Biochemist: What surface does this nanobody cover? The target is the cystatin domain of Arabidopsis thaliana cysteine proteinase inhibitor 7: GGFSDSKNDWNGGKEIDDIALFAVQEHNRRENAVLELARVLKATEQVVAGKLYRLTLEVIEAGEKKIYEAKVWVKPWMNFKQLQEFKNII

The starting binder is: EVQLLESGGGEVQPGGSLRLSCAASGFTDSAGWMSWYRQAPGKQREWVSYITSGGSTQYAESVKGRFTISRDNAKNTLYLQMSSLRAEDTAVYYCAKPDRYRDSSGEPPFKTVWGQGTLVTVKP

Folding the sequences together gives this model.
């Protein structure tokens, strides 16, 4: 199926926060960068083998706010997360 | 209110070991993500390691196999065990932790909290 809005699960917001932090930190690991998560602007999810999250993130990059889109594949039963896309969309 | 305090830096010979500590206070989520970064003189700050809420760890390639990140949630303290130290590991080491808060708009953004740093010098 398609993506649906994950934003309204505020007590499950720790899950969305964790996925967003994973995306930023995994990007930092891969690129030797120092991006800082500032805000999750939007989160949607798609049911696949697990969940595929699409996040719109405000980050701090070199002291400036930037907007990135990230895709994270999550299989909770395996404690598995994988960053599939992380791109600046301004 | 929220605070990170690094300690354990010092001088060491090549091949030596040091254990850095980062005491966290004032955070609502003591078990949240934490990271180590470092900044050598005249260089940009670079990522070293992170530990997730679930305890998973990752390392920069330059330190993999030599550094170990760990955390004691009961003491709200992050550690970096450094071994087989080399001259290129000389840097000020910083811990960092995201803190979630509410701003005036009602949105709960994050703020990365940084410690003051602790100097590690690997002498020739």
């Amino acid at each position: 199926g398609g993506f649906s809005d994950s934003k309204n699960d505020w007590n499950g917001g720790k899950e969305i926060d964790d996925i967003a932090l994973f995306a930023v930190q995994e990007h930092n690991r891969r690129e030797n960068a120092v991006l800082e998560l500032a805000r999750v602007l939007k989160a949607t999810e798609q049911v696949v083998a697990g969940k595929l999250y699409r996040l719109t993130l405000e980050v701090i990059e070199a002291g400036e706010k930037k907007i990135y889109e990230a895709k994270v594949w999550v299989k909770p039963w395996m404690n598995f997360k994988q960053l599939q896309e992380f791109k600046n969309i301004i | 209110e929220v605070q990170l305090l690094e300690s354990g830096g010092g001088e060491v010979q090549p091949g030596g070991s040091l254990r850095l500590s980062c005491a966290a206070s004032g955070f609502t989520d003591s078990a949240g993500w934490m990271s180590w970064y470092r900044q050598a003189p005249g260089k940009q700050r670079e990522w070293v390691s992170y530990i997730t809420s679930g305890g998973s760890t990752q390392y920069a390639e330059s330190v993999k196999g030599r550094f170990t990140i760990s955390r004691d949630n009961a003491k709200n303290t992050l550690y970096l065990q450094m071994s087989s130290l080399r001259a290129e590991d000389t840097a000020v080491y910083y811990c960092a932790k995201p803190d979630r808060y509410r701003d005036s708009s009602g949105e709960p953004p994050f703020k990365t909290v940084w410690g003051q740093g602790t100097l590690v010098t690997v002498k020739p």

Structural biologist: It covers one face of a helix, from target Asp17 to Arg29, then the following loop and strand through Arg39. Numbering is sequential along each chain, with no antibody scheme. Every structure here, and every gain, loss or tie, is a computational estimate rather than a measurement. Each variant is compared with the incumbent, the best design so far.

Biochemist: Would S56N, in CDR2, be worth keeping?

Structural biologist: No, predicted binding declines sharply. Binder Ser56 only grazes target Asn79, yet the asparagine variant cannot be placed reliably. So marginal a contact doesn't explain the loss.

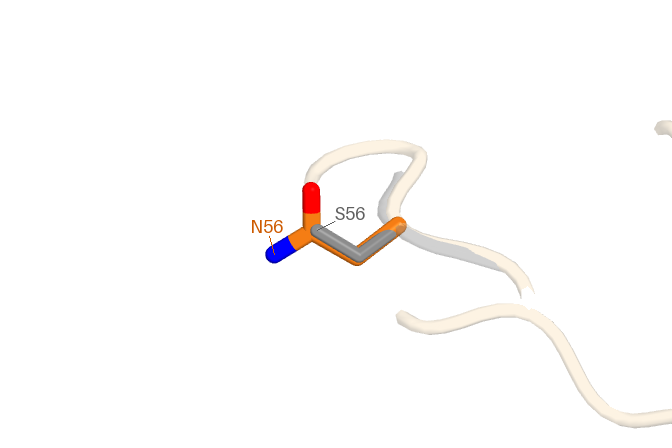
S56N with the old binder overlaid on the new pose, old side chain gray and new orange; target residues, blue in close-ups, are too distant to appear. In every panel, a dashed line is a polar contact in that particular model; a bond that most other predictions lack is treated as absent in the text.

Biochemist: How would W33V, in CDR1, change the interaction?

Structural biologist: It is predicted to weaken it greatly. Binder Trp33 hydrogen-bonds to target Asp18 and lies across Leu21, Phe22 and Gln25 on the helix. With valine, no dependable pose emerges, presumably because it lacks both the broad ring and the hydrogen-bond donor.

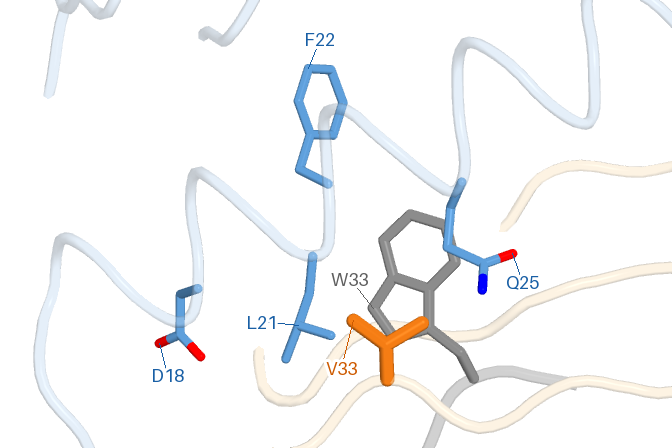
W33V beside target Asp18, Leu21, Phe22 and Gln25.

Biochemist: Up, down or flat: binding after P98V with F110L, in CDR3?

Structural biologist: Far down in the prediction, with no trustworthy pose. Binder Pro98 normally rests on target Leu21, while binder Phe110 meets target Asp17, Leu37 and Ala38, pairing backbones with the last. Losing the aromatic ring may unsettle that pairing, but either mutation could be responsible.

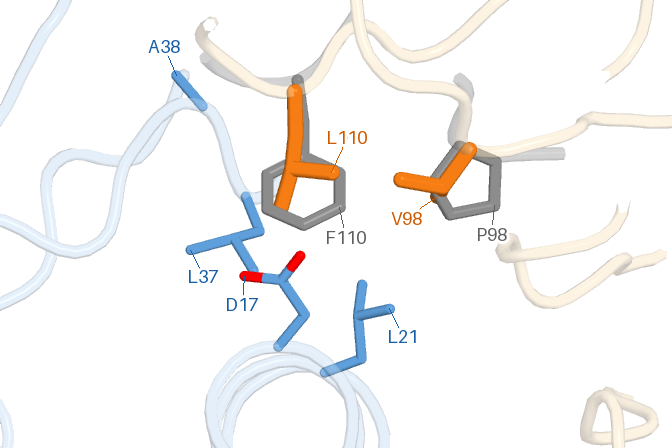
P98V and F110L with target Asp17, Leu21, Leu37 and Ala38.

Biochemist: Is T112K, in CDR3, worth adopting?

Structural biologist: No, computed binding falls steeply. Binder Thr112 sits against target Glu36. Lysine might seem a natural partner for that acid, but the pose becomes uncertain; perhaps the site cannot accommodate so long a side chain.

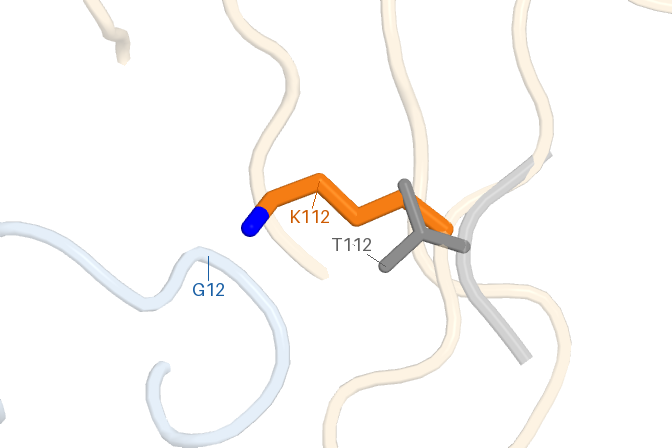
T112K near target Gly12, with the old binder overlaid on the new pose.

Biochemist: What would W33Y do to the interaction?

Structural biologist: It is expected to weaken it severely, leaving no reliable pose. Since tyrosine fails as valine does, I infer that the helix needs tryptophan's particular size and donor geometry.

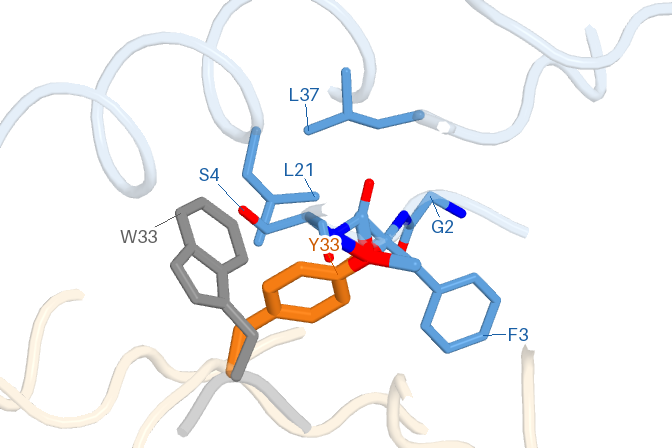
W33Y with target Gly2, Phe3, Ser4, Leu21 and Leu37, the old binder overlaid on the new pose.

Biochemist: Does binding rise, fall or hold with P98L?

Structural biologist: It falls in the model. Leucine keeps target Leu21 and reaches Leu37, but despite gains elsewhere, binder Trp33 and Tyr50 lose their hydrogen bonds to target Asp18 and Glu26. Proline's compact, rigid ring may seat the binder better.

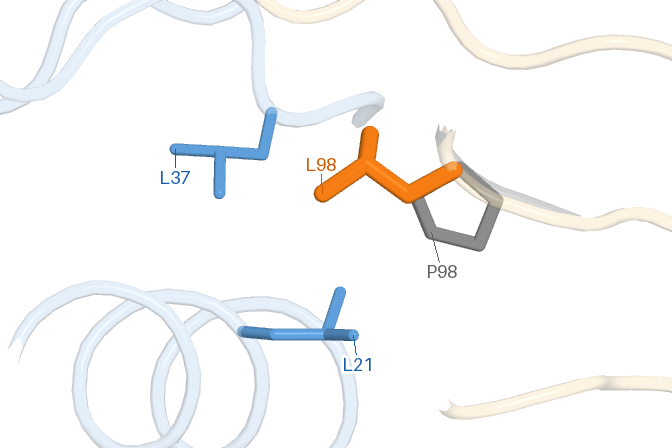
P98L beside target Leu21 and Leu37.

Biochemist: Would you keep R100H, in CDR3?

Structural biologist: No, predicted binding declines. Binder Arg100 forms a salt bridge with target Asp17. Histidine still touches and hydrogen-bonds to that acid, but being shorter and mostly neutral, it probably makes a poorer partner. Binder Tyr50 also loses its bond to target Glu26.

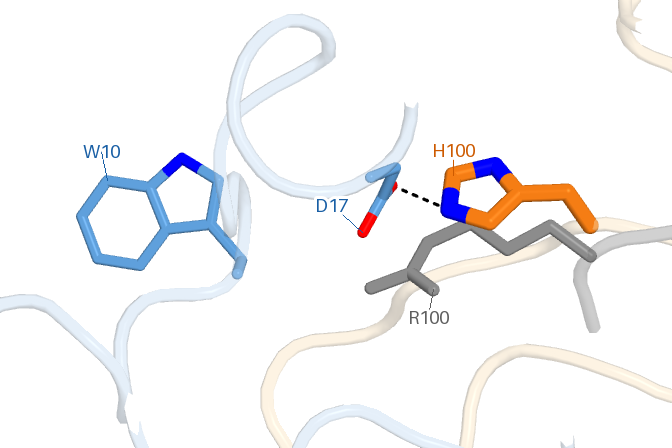
R100H with target Trp10 and Asp17.

Biochemist: How would S53Y, in CDR2, affect the interaction?

Structural biologist: It would probably weaken it, by the prediction. Either side chain merely brushes target Asp18, but the pose shifts, and binder Trp33 trades contacts with target Asp18, Phe22 and Gln25 for Asp17. The added bulk may nudge the binder out of position.

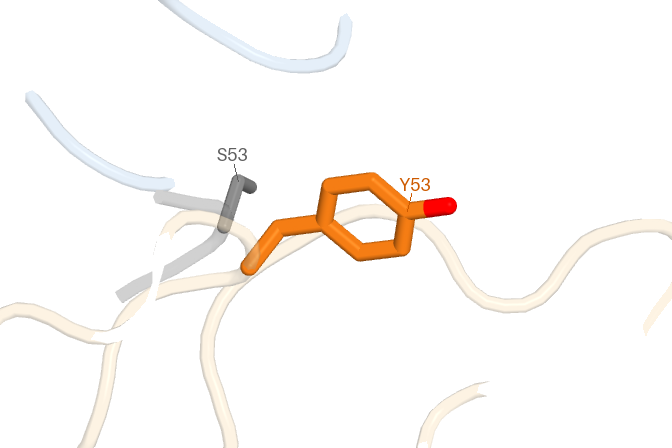
S53Y with the old binder overlaid on the new pose and no target residue in range.

Biochemist: Up, down or flat after P108F, in CDR3?

Structural biologist: Flat, as computed. Binder Pro108 has no lasting contact, whereas phenylalanine reaches target Lys7, and binder Glu107 engages target Ser4 and Arg39. Extra contacts need not bring a gain, and the starting design remains the incumbent.

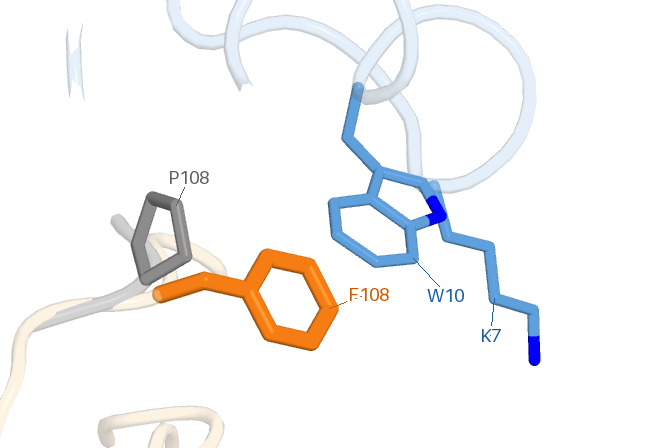
P108F near target Lys7 and Trp10.

Biochemist: Would P108V with P109F be worth keeping?

Structural biologist: Yes, predicted binding improves, and this becomes the incumbent. Binder Val108 skims target Arg39, Phe109 leans on it as proline did, and binder Glu107 gains a salt bridge to it. Framework Arg45 also meets target Val34. Replacing both prolines may let CDR3 settle better, though neither mutation can take the credit alone.

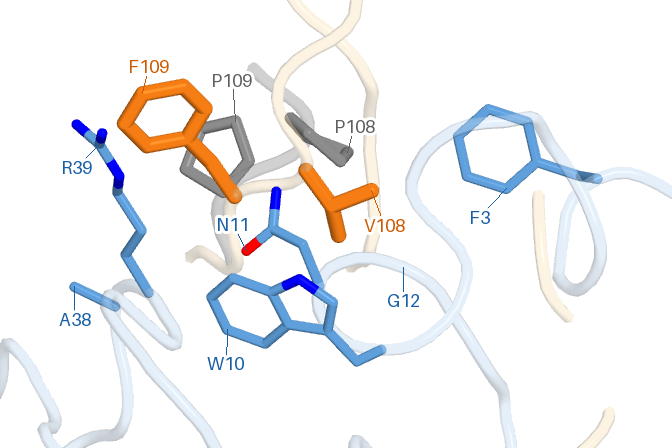
P108V and P109F with target Phe3, Trp10, Asn11, Gly12, Ala38 and Arg39.

Biochemist: How would Y101E, in CDR3, change the interaction?

Structural biologist: It is predicted to strengthen it, so it is carried forward. Neither tyrosine nor glutamate touches the target consistently, which leaves the gain unexplained by contacts.

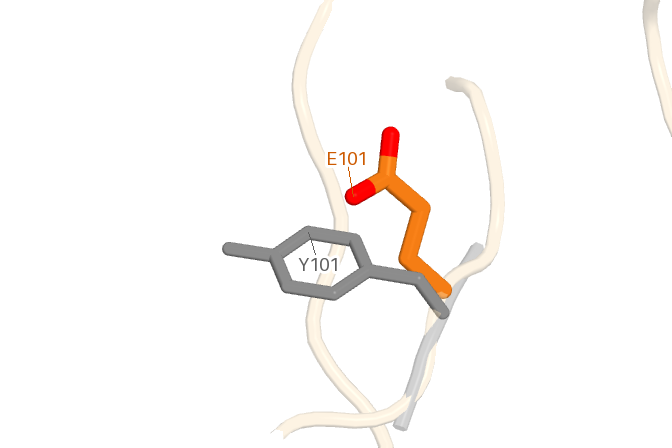
Y101E, with no target residue near enough to draw.

Biochemist: On this incumbent, is binding up, down or flat with S56N?

Structural biologist: Flat in the model, so serine stays. Binder Asn56 adds a hydrogen bond to target Asn79, and binder Arg102 pairs with target Asp9. The same mutation is very costly in the starting design, so its effect seems to depend on the surrounding sequence.

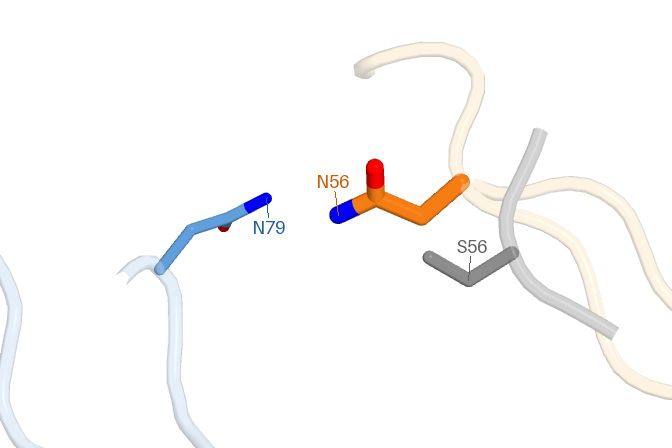
S56N beside target Asn79.

Biochemist: Should E107T with T112N, both in CDR3, be kept?

Structural biologist: No, computed binding declines. Binder position 107 exchanges its salt bridge with target Arg39 for contact with Lys7 and Asn11, while binder Asn112 still meets target Glu36. Framework hydrogen bonds to target Gln25 and Asn28 also disappear. The lost charge pair may matter, but the mutations aren't separated.

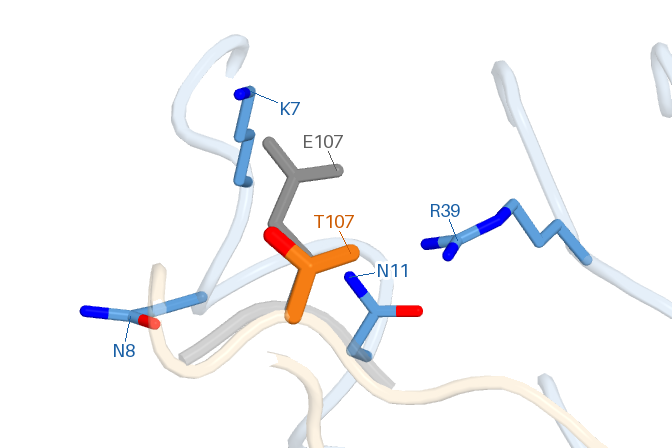
E107T with target Lys7, Asn8, Asn11 and Arg39.

Biochemist: What would R100N with E107T do to the interaction?

Structural biologist: It is expected to weaken it greatly. Binder Asn100 lets go of target Asp17, and binder Thr107 only brushes target Asn8 and Arg39. Both salt bridges vanish, along with framework bonds to target Gln25 and Asn32. Together with R100H, this suggests that arginine matters, though its share here is unknown.

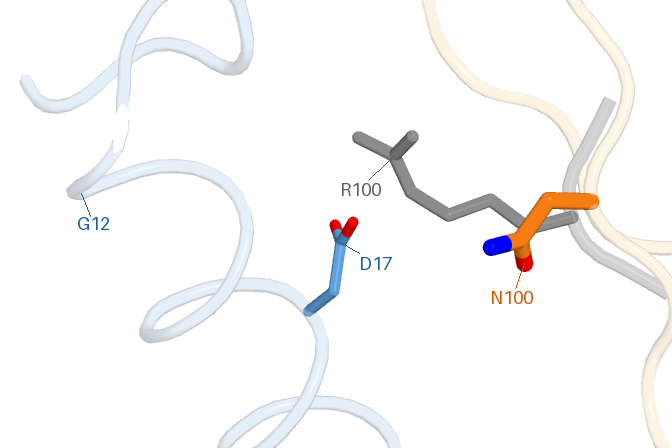
R100N near target Gly12 and Asp17.

Biochemist: Up, down or flat with T52S, in CDR2?

Structural biologist: Slightly up in the prediction, making this the incumbent. The mutation removes a methyl group, but neither residue holds a contact with the target, so the interface offers no clear reason.

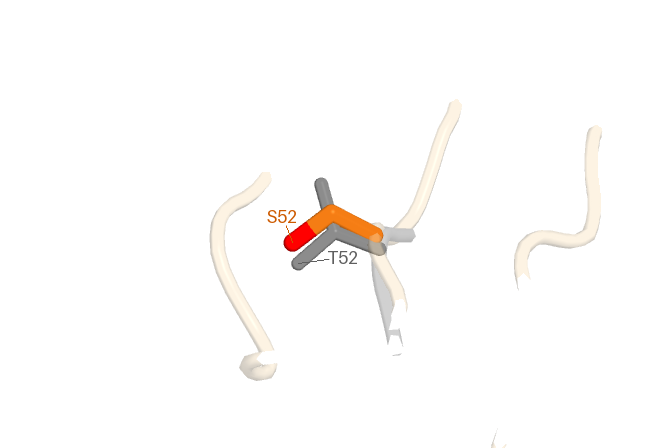
T52S, with no target residue close enough to show.

Biochemist: Would S30D in CDR1 with R102Y in CDR3 be worth adopting?

Structural biologist: Not especially; predicted binding hardly changes, and neither is kept. Neither position engages the target steadily, before or after. Binder Asp29 gains a salt bridge to target Lys14, and binder Ser53 a hydrogen bond to target Asp18, without evident benefit.

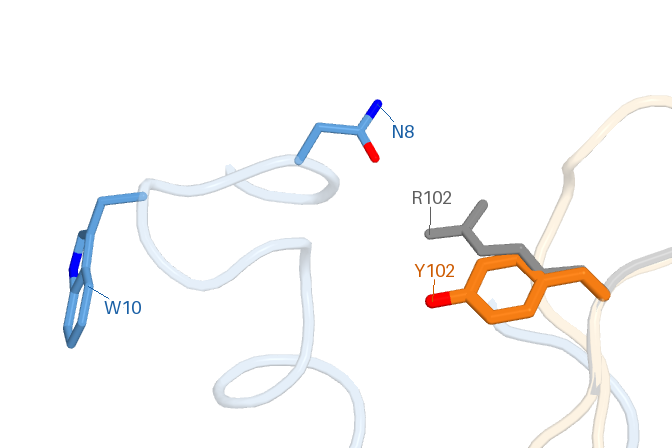
R102Y near target Asn8 and Trp10.

Biochemist: How would F109V alter the interaction?

Structural biologist: It likely wouldn't, according to the model, so phenylalanine stays. Valine also rests against target Arg39, which suggests that this contact doesn't require an aromatic ring.

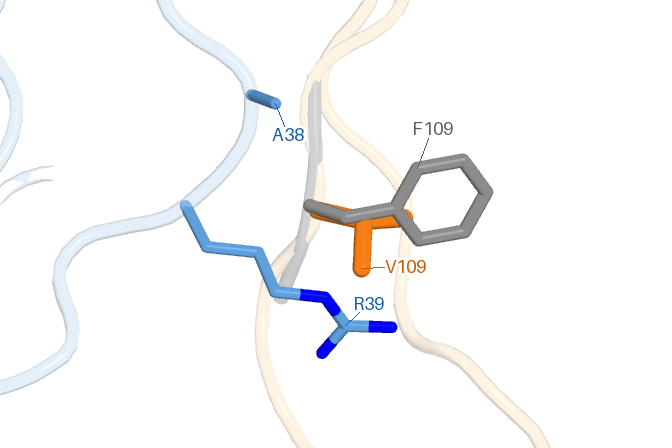
F109V beside target Ala38 and Arg39.

Biochemist: Does binding rise, fall or hold after D103R, in CDR3?

Structural biologist: It holds, as computed, and the incumbent stands. Binder Asp103's salt bridge to target Arg39 is lost, and the new arginine finds no stable partner. Binder Arg100 and Arg102 gain hydrogen bonds to the backbone of target Trp10, and Arg102 to target Asn11. These may compensate, or the bridge may contribute little.

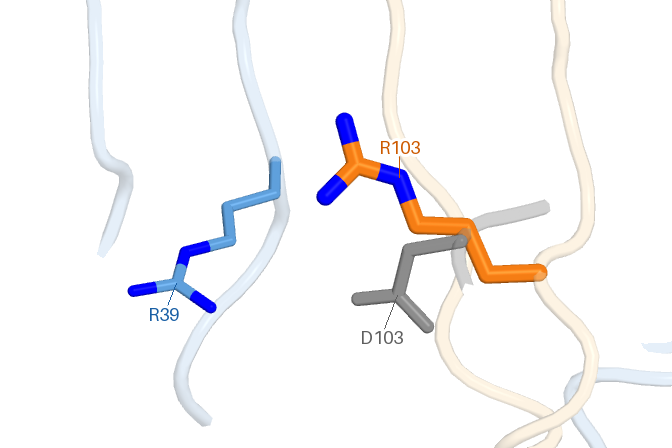
D103R beside target Arg39.

Biochemist: Which design comes out best overall?

Structural biologist: The one carrying T52S, Y101E, P108V and P109F. It is predicted to bind far better than the start, and its interface is modelled with confidence: EVQLLESGGGEVQPGGSLRLSCAASGFTDSAGWMSWYRQAPGKQREWVSYISSGGSTQYAESVKGRFTISRDNAKNTLYLQMSSLRAEDTAVYYCAKPDRERDSSGEVFFKTVWGQGTLVTVKP

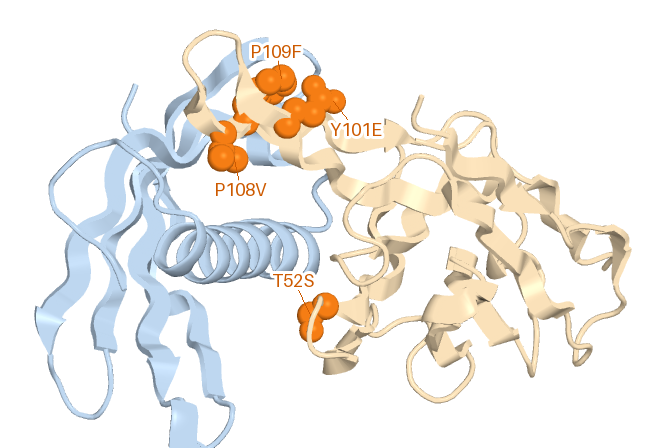
The final complex, target pale blue and binder pale orange, with side chains that differ from the start as orange spheres.

Biochemist: So what does this target want from a binder?

Structural biologist: Along the helix, the predictions favor tryptophan at binder position 33, spanning target Asp18, Leu21, Phe22 and Gln25; proline at 98, against target Leu21; and a long, positive arginine at 100, facing target Asp17. Binder Tyr37, Trp47, Tyr50 and Trp114 extend the interface, though no variant tests them.

Along the strand, they favor compact Thr112 of the binder against target Glu36. They also favor keeping aromatic Phe110 by target Leu37 and Ala38, and acidic Glu107 by target Arg39, although that evidence comes from paired mutations. The binder fares better with prolines 108 and 109 both replaced, and either phenylalanine or valine then serves at 109. Binder Glu101 and, slightly, Ser52 help without steady contact, while position 103 tolerates charge reversal.

The predictions argue against shrinking binder Trp33, replacing Pro98, removing the charge of Arg100, putting lysine at 112 and, probably, adding bulk at 53. They also give little reason to chase new contacts at the rim, which often leave expected binding unchanged.